Researcher: The target is an RNA polymerase sigma-70 region 2 domain-containing protein from Flavivirga rhizaonensis, possibly just one domain of it.

Target sequence: MNNKIFSNKELMERVKRSDHKAYKLLYERLWESLYIKAFSMLGDKDLAKDVIQDIWISLWEGRSEIKNDNIEGYLMNAVRFKVYNEFRNLKYQNYLLS

The starting design, an 84-residue minibinder: MEKKFKSEEEKEKASKFLKKAAEFAKEAEEKGITSPAQFLSEELNEFADYVEFITELLDYPNELSDEDKKIVEDLIEFISKFPQ

Predicted starting complex, target first:
């Protein structure tokens, strides 16, 4: 596999076919930008690392179901969902107690 | 702590946007969408904006009508059905 010529879209198609090398390459290309996004929203390094770990595990486990045409955008929005799920869980209990 | 809308106009705008979020969720259900992975890129961005908005509304517990409170609760249930 020539890593320099495969787009992220092509890597994700291989990931859908359970190609572990493609998964590792996609991770290596994208993890830092996702981490920076998560940290910018959370302000906590350990929480940001947990979010990134969860996102990549979920990507592998759900790989056959992803139909989105933009894997970079999909993963960026996955960061937003995970972070706001955490915020929502903390806030919703207080909301109900009001 | 608890927030209050700064004006009746702000409150009305929030209620309208909340109803748009409810319409989005209803359309997604009608399409049989069961995960964020099934959205088109623009739909996914819109959904993420609604998730953020709903989360912020939770800071305004005493500012919502009973109708809008029900919508918030239904949307949280809808969002919670999605994996991740």
């Amino acid at each position: 596999m020539n890593n320099k010529i495969f787009s992220n879209k092509e890597l994700m198609e291989r990931v859908k076919r359970s190609d572990h090398k493609a998964y590792k390459l996609l991770y290596e290309r994208l993890w830092e930008s996702l981490y920076i996004k998560a940290f910018s929203m959370l302000g906590d390094k350990d929480l940001a690392k947990d979010v990134i770990q969860d996102i990549w595990i979920s990507l592998w486990e759900g790989r056959s179901e992803i139909k989105n045409d933009n894997i970079e955008g999909y993963l960026m929005n996955a960061v937003r969902f995970k972070v706001y799920n955490e915020f929502r869980n903390l806030k919703y209990q207080n909301y109900l107690l009001s | 702590m608890e927030k209050k809308f700064k004006s009746e106009e702000e409150k009305e705008k929030a209620s309208k946007f909340l109803k748009k979020a409810a319409e989005f969720a209803k359309e997604a259900e009608e399409k049989g969408i069961t995960s964020p992975a099934q959205f088109l890129s623009e739909e996914l961005n819109e959904f993420a904006d609604y998730v953020e908005f709903i989360t912020e509304l939770l800071d305004y517990p005493n500012e919502l009508s009973d109708e809008d409170k029900k919508i918030v609760e239904d949307l949280i249930e809808f969002i919670s059905k999605f994996p991740q």

How does it sit?

Modeller: The binder's second helix lies along a target helix. Binder Leu44, Phe47, Ala48 and Val51 gather around target Phe81, while Asp49 and Glu52 form salt bridges with target Arg80. At one end, the binder's Ala37 pairs its backbone with that of target Lys67. At the other, Leu58 rests against target Arg88, Lys91, Tyr92 and Tyr95. All structures and binding effects here are predictions from computer-built interfaces, not measurements.

Researcher: What does the binder mutation Leu44 to Phe do?

Modeller: The modelled interface holds steady, so the starting design remains the current lead. The ring keeps leucine's contacts with target Tyr74 and Asn77 but loses Phe81. Other packing shifts, with gains and losses that may cancel.

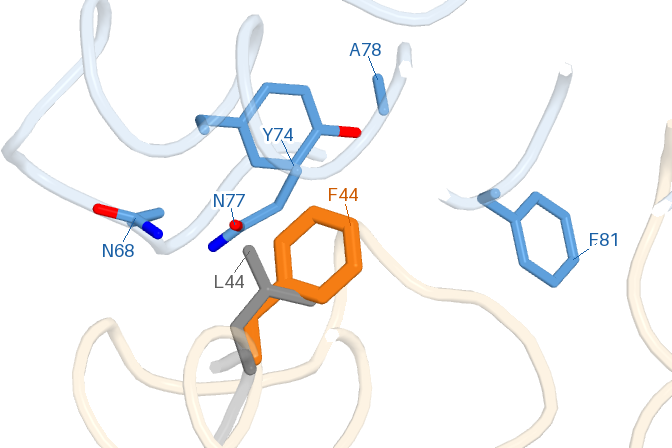
Leu44 to Phe near target Tyr74, Asn77 and Phe81, with the old side chain gray, the new one orange and target residues blue. The close-ups each come from a single predicted structure, whose polar contacts are dashed; the text counts only contacts that most of the models share.

Researcher: And Leu40 to Met with Leu58 to Ile?

Modeller: The modelled interface deteriorates sharply, leaving no reliable binding pose. Leu40 only grazed target Asn68, whereas Leu58 was well packed. Isoleucine branches closer to the backbone and may fit that site poorly, though either mutation could be responsible.

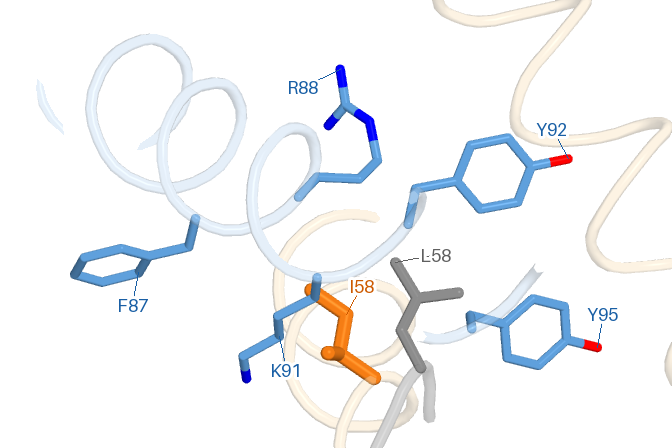
Leu58 to Ile, overlaid on the earlier pose, near target Arg88, Lys91, Tyr92 and Tyr95.

Researcher: What about Phe39 to Tyr, Leu58 to Phe and Leu64 to Trp?

Modeller: Together they make the modelled interface deteriorate. Tyr39 gains a hydrogen bond involving backbone with target Asn68, and Trp64 has no lasting target contact. Phe58 keeps most of leucine's partners but loses target Arg88, as does binder Ile76. The ring may be too bulky there, but it is not tested alone.

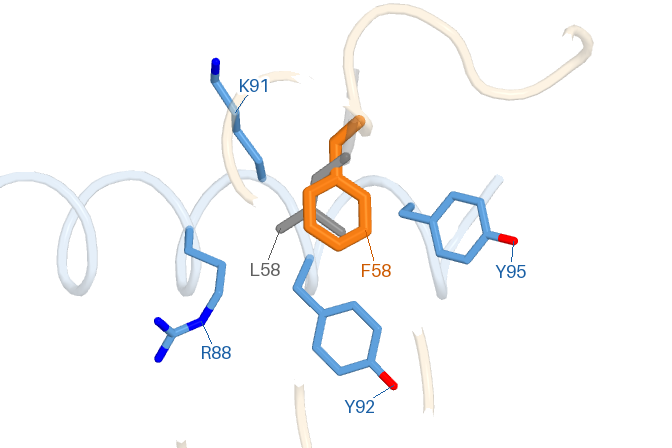
Leu58 to Phe beside target Arg88, Lys91, Tyr92 and Tyr95.

Researcher: How do Ala48 to Gly, Val51 to Thr and Pro61 to Phe fare?

Modeller: The modelled interface deteriorates severely, and the binder cannot be placed with confidence. Ala48 and Val51 both touched target Phe81. Glycine removes a methyl group and tends to destabilize helices, while threonine puts a hydroxyl into nonpolar packing. Replacing Pro61, which lay against target Tyr95 and Ser98, could also reshape its loop.

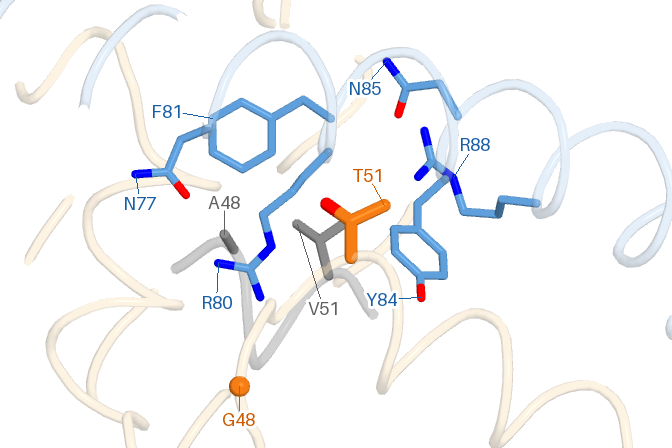
Val51 to Thr and Ala48 to Gly, overlaid on the earlier pose, near target Arg80, Phe81 and Tyr84.

Researcher: Suppose we pair Asn45 to Val with Ile79 to Met?

Modeller: The modelled interface deteriorates. Valine cannot make Asn45's hydrogen bond to target Asn77. Met79 reaches target Tyr84, but binder Leu44 and Ala48 leave Phe81, and Ala37's backbone bond disappears. Those losses plausibly outweigh the new packing.

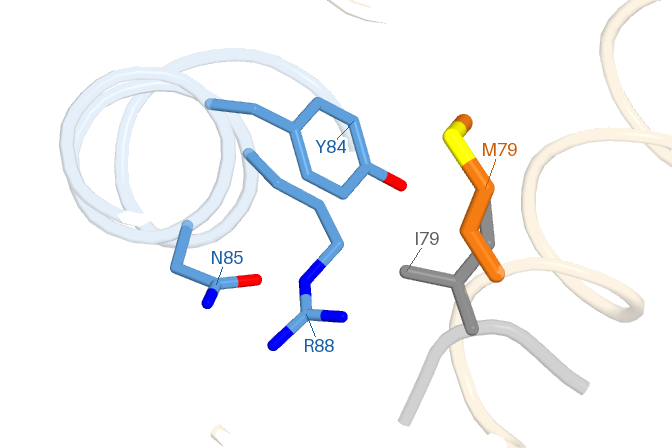
Ile79 to Met near target Tyr84, Asn85 and Arg88.

Researcher: What happens with Lys13 to Glu, Ser41 to Glu and Ser80 to Asp?

Modeller: The modelled interface improves, and this becomes the current lead. Ser80 only brushed target Arg88, but Asp80 forms a salt bridge with it and a hydrogen bond to target Tyr84. Glu41 trades serine's hydrogen bond with target Asn68 for one with Asn70. Position 13 stays out of contact, and Ala37's backbone bond is lost. Added negative charge probably suits this basic surface, though no single mutation can take the credit.

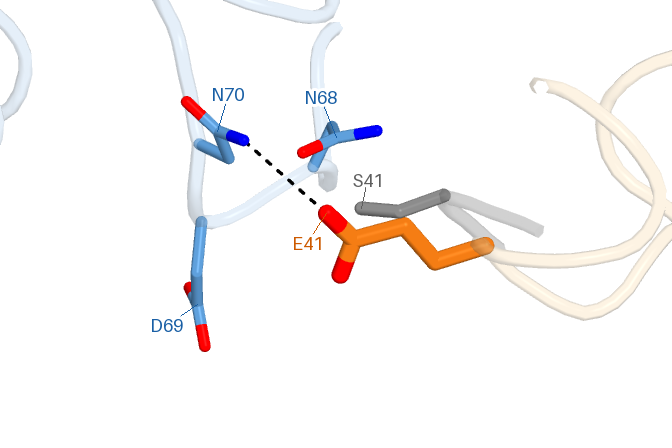
Ser41 to Glu beside target Asn68, Asp69 and Asn70.

Researcher: On that design, what about Leu44 to Met, Lys69 to Arg and Ile76 to Tyr?

Modeller: Here the modelled interface deteriorates steeply. Position 44 moves from target Phe81 to Asn77, and position 69 swaps a hydrogen bond to target Ser98's backbone for packing on Tyr95. Tyr76 keeps target Tyr92, adds Arg88 and hydrogen-bonds to Asn89. With gains alongside the losses, the contacts do not explain so large a drop.

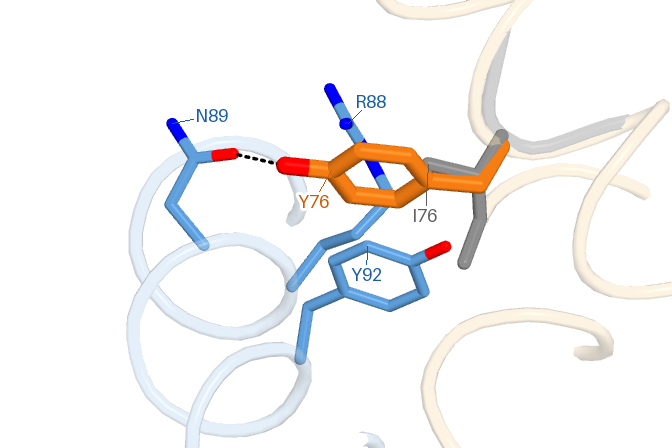
Ile76 to Tyr near target Arg88, Asn89 and Tyr92, with the old binder overlaid on the new pose.

Researcher: And Pro36 to Leu with Lys70 to Glu?

Modeller: With these the modelled interface improves, so both join the current lead. Pro36 had no lasting contact in the previous lead, whereas leucine reaches target Phe81. The pose shifts, restoring Ala37's backbone bond to target Lys67, although Leu44 leaves Phe81. Nonpolar cover for that ring is a likely reason. Binder position 70 stays off the target, but its charge reversal could contribute.

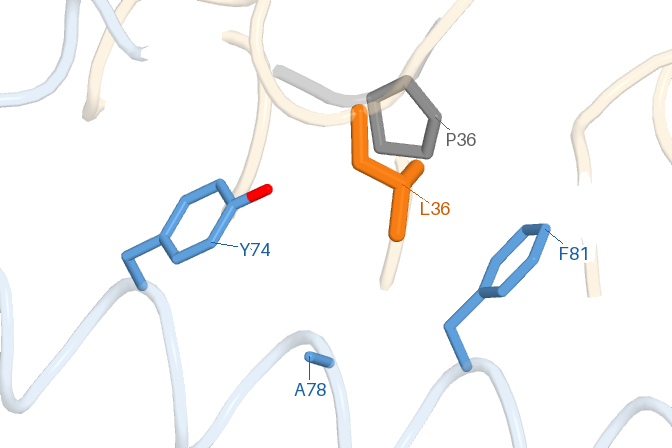
Pro36 to Leu near target Tyr74, Ala78 and Phe81, with the old binder overlaid on the new pose.

Researcher: How about Glu56 to Gln and Lys69 to Met?

Modeller: The modelled interface deteriorates, and neither is kept. Neutral glutamine gives up Glu56's salt bridge with target Lys91. Met69 packs against target Tyr95, which lysine only skimmed, but binder Leu58 loses Arg88 and Pro61 loses Ser98. The missing charge pair may loosen this end.

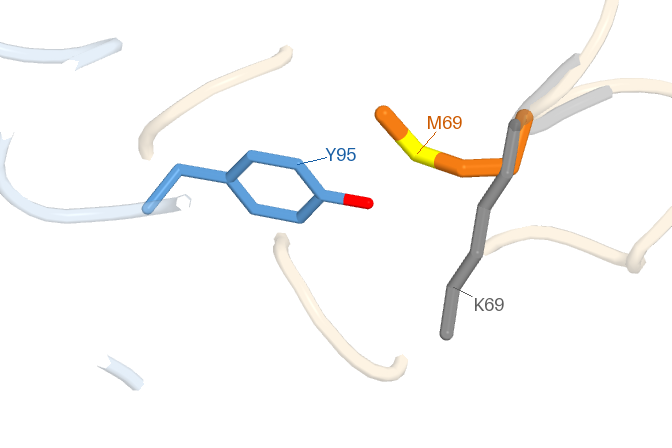
Lys69 to Met beside target Tyr95.

Researcher: What does Ala48 to Ile do alone?

Modeller: It improves the modelled interface and enters the current lead. Alanine touched target Asn77 and Arg80; isoleucine keeps both and reaches Phe81, while binder Leu36 gains target Tyr74. The gain belongs to this mutation, probably because the larger nonpolar side chain fills space that alanine left open.

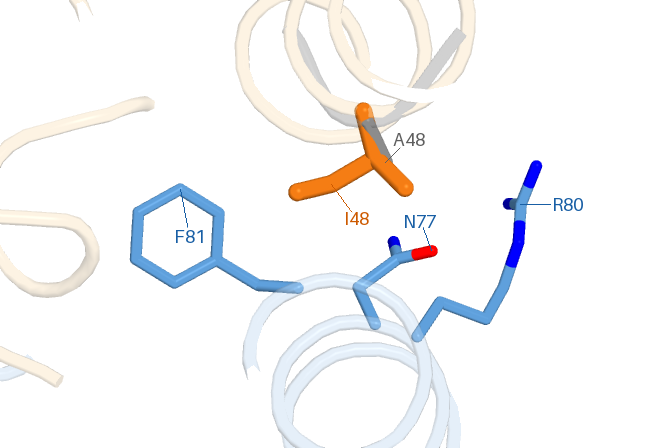
Ala48 to Ile among target Asn77, Arg80 and Phe81.

Researcher: Then Asp49 to Gln with Ile79 to Trp?

Modeller: The modelled interface is about the same, so the current lead stands. Gln49 loses the salt bridge with target Arg80. Trp79 retains target Phe81 and Arg88, adding packing on Tyr84 and a hydrogen bond to Asn85, but binder Thr55 loses contacts. The extra bulk brings no evident net benefit.

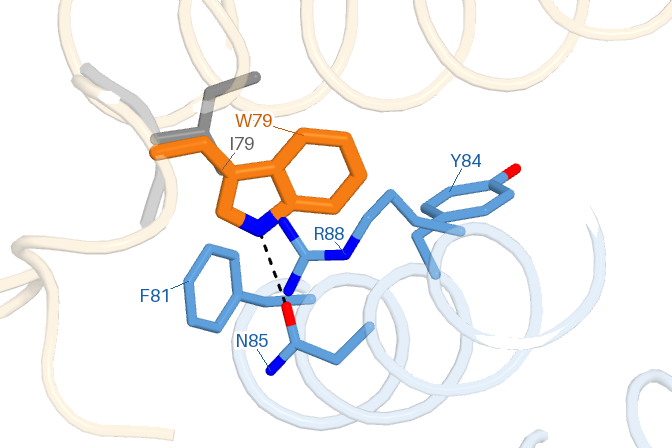
Ile79 to Trp near target Phe81, Tyr84, Asn85 and Arg88.

Researcher: What follows from Ile48 to Tyr with Val72 to Phe?

Modeller: A large deterioration of the modelled interface. Phe72 packs on target Tyr95, which valine hardly reached. Tyr48 loses target Arg80, and nearby, binder Leu36 loses Tyr74 and Leu44 loses Asn77. Tyrosine may overfill a space that suits isoleucine, though Phe72 could share the blame.

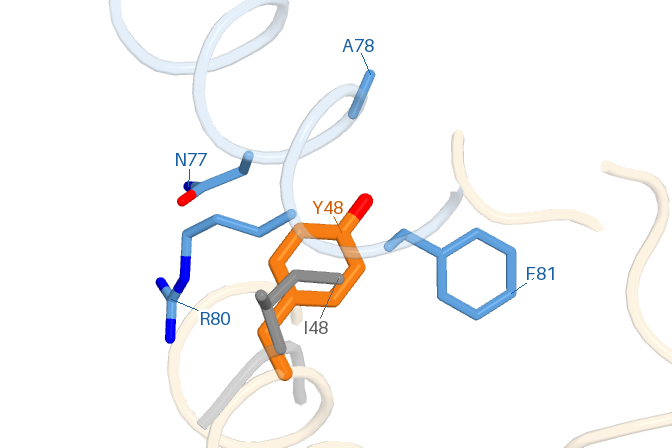
Ile48 to Tyr near target Asn77, Arg80 and Phe81.

Researcher: And Val51 to Ala with Glu52 to Asp?

Modeller: The modelled interface deteriorates drastically, with no dependable pose. Val51 packed against target Phe81, and Glu52 engaged target Arg80 and Tyr84. Shortening both could strip packing and charge pairing from the centre, and this trial cannot separate the two.

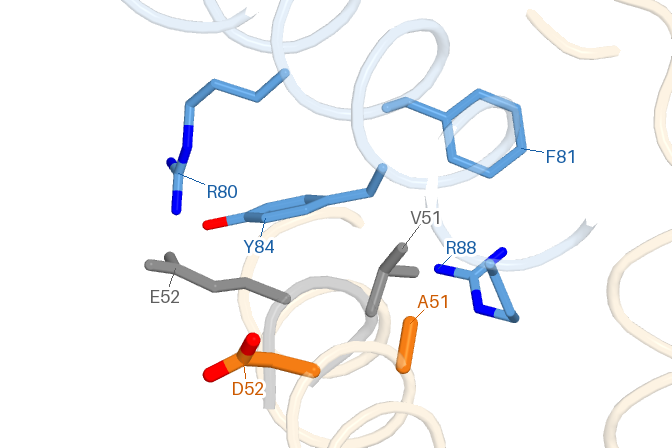
Glu52 to Asp and Val51 to Ala near target Arg80, Phe81 and Tyr84.

Researcher: What about Leu36 to Ile?

Modeller: It leaves the modelled interface essentially unchanged, and leucine stays. Both side chains pack on target Tyr74, Ala78 and Phe81, so this loop position seems to accept either shape.

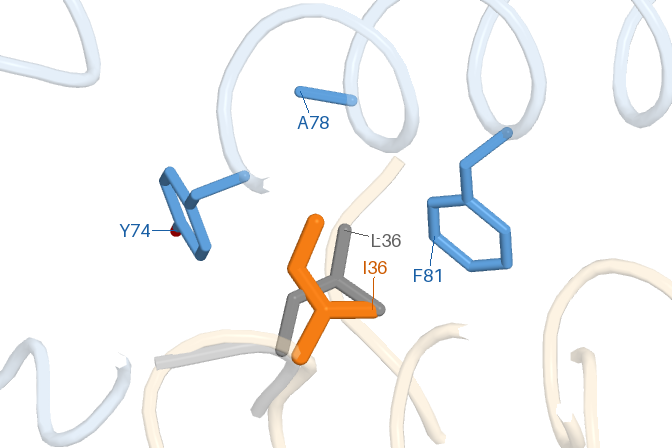
Leu36 to Ile against target Tyr74, Ala78 and Phe81.

Researcher: And Asp49 to Ala?

Modeller: The modelled interface hardly moves, so the current lead keeps aspartate. Alanine loses the salt bridge with target Arg80, as glutamine did. That bridge looks dispensable, perhaps because binder Glu52 pairs with the same arginine.

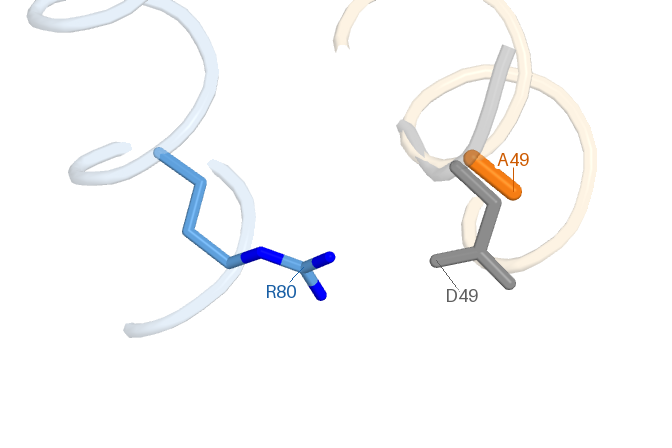
Asp49 to Ala beside target Arg80.

Researcher: How do Gln38 to Met and Glu52 to Asp compare?

Modeller: The modelled interface stays level, and neither is adopted. Position 38 only skims the target, before and after. Asp52 loses the bridge to target Arg80 but keeps its hydrogen bond and packing with Tyr84. Since aspartate is tolerated here, Val51 to Ala is the likelier cause of the earlier collapse.

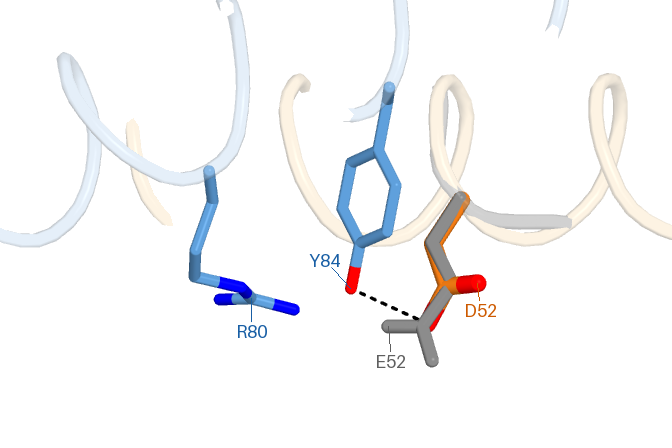
Glu52 to Asp near target Arg80 and Tyr84.

Researcher: Which design comes out best overall?

Modeller: The one carrying Lys13 to Glu, Pro36 to Leu, Ser41 to Glu, Ala48 to Ile, Lys70 to Glu and Ser80 to Asp. Its modelled interface is confidently predicted and improves greatly on the start.

Final sequence: MEKKFKSEEEKEEASKFLKKAAEFAKEAEEKGITSLAQFLEEELNEFIDYVEFITELLDYPNELSDEDKEIVEDLIEFIDKFPQ

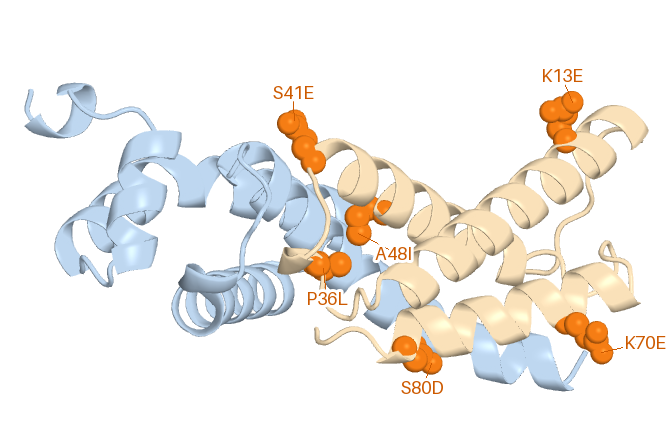
The final complex, with the target pale blue, the binder pale orange and side chains that differ from the start as orange spheres.

Researcher: So what does this target want from a binder?

Modeller: The predictions favor close nonpolar packing around target Phe81: leucine or isoleucine at binder position 36, isoleucine at 48 and valine at 51, alongside Phe47. Toward target Tyr92 and Tyr95, they favor keeping Leu58 and Ile76.

Around that packing, they favor acidic and polar partners: binder Asp80 for target Arg88, Glu56 and Asp59 near target Lys91, Glu41 for target Asn70, Asn45 for target Asn77, and glutamate or aspartate at 52 for target Tyr84. Either salt bridge to target Arg80 appears expendable, though losing both is not shown to be safe.

They argue against shrinking Val51 or making it polar, placing glycine or tyrosine at 48, and reshaping Leu58, although those warnings all come from combined mutations. Extra aromatic contacts bring no predicted gain in these trials, so fit appears to matter more than size.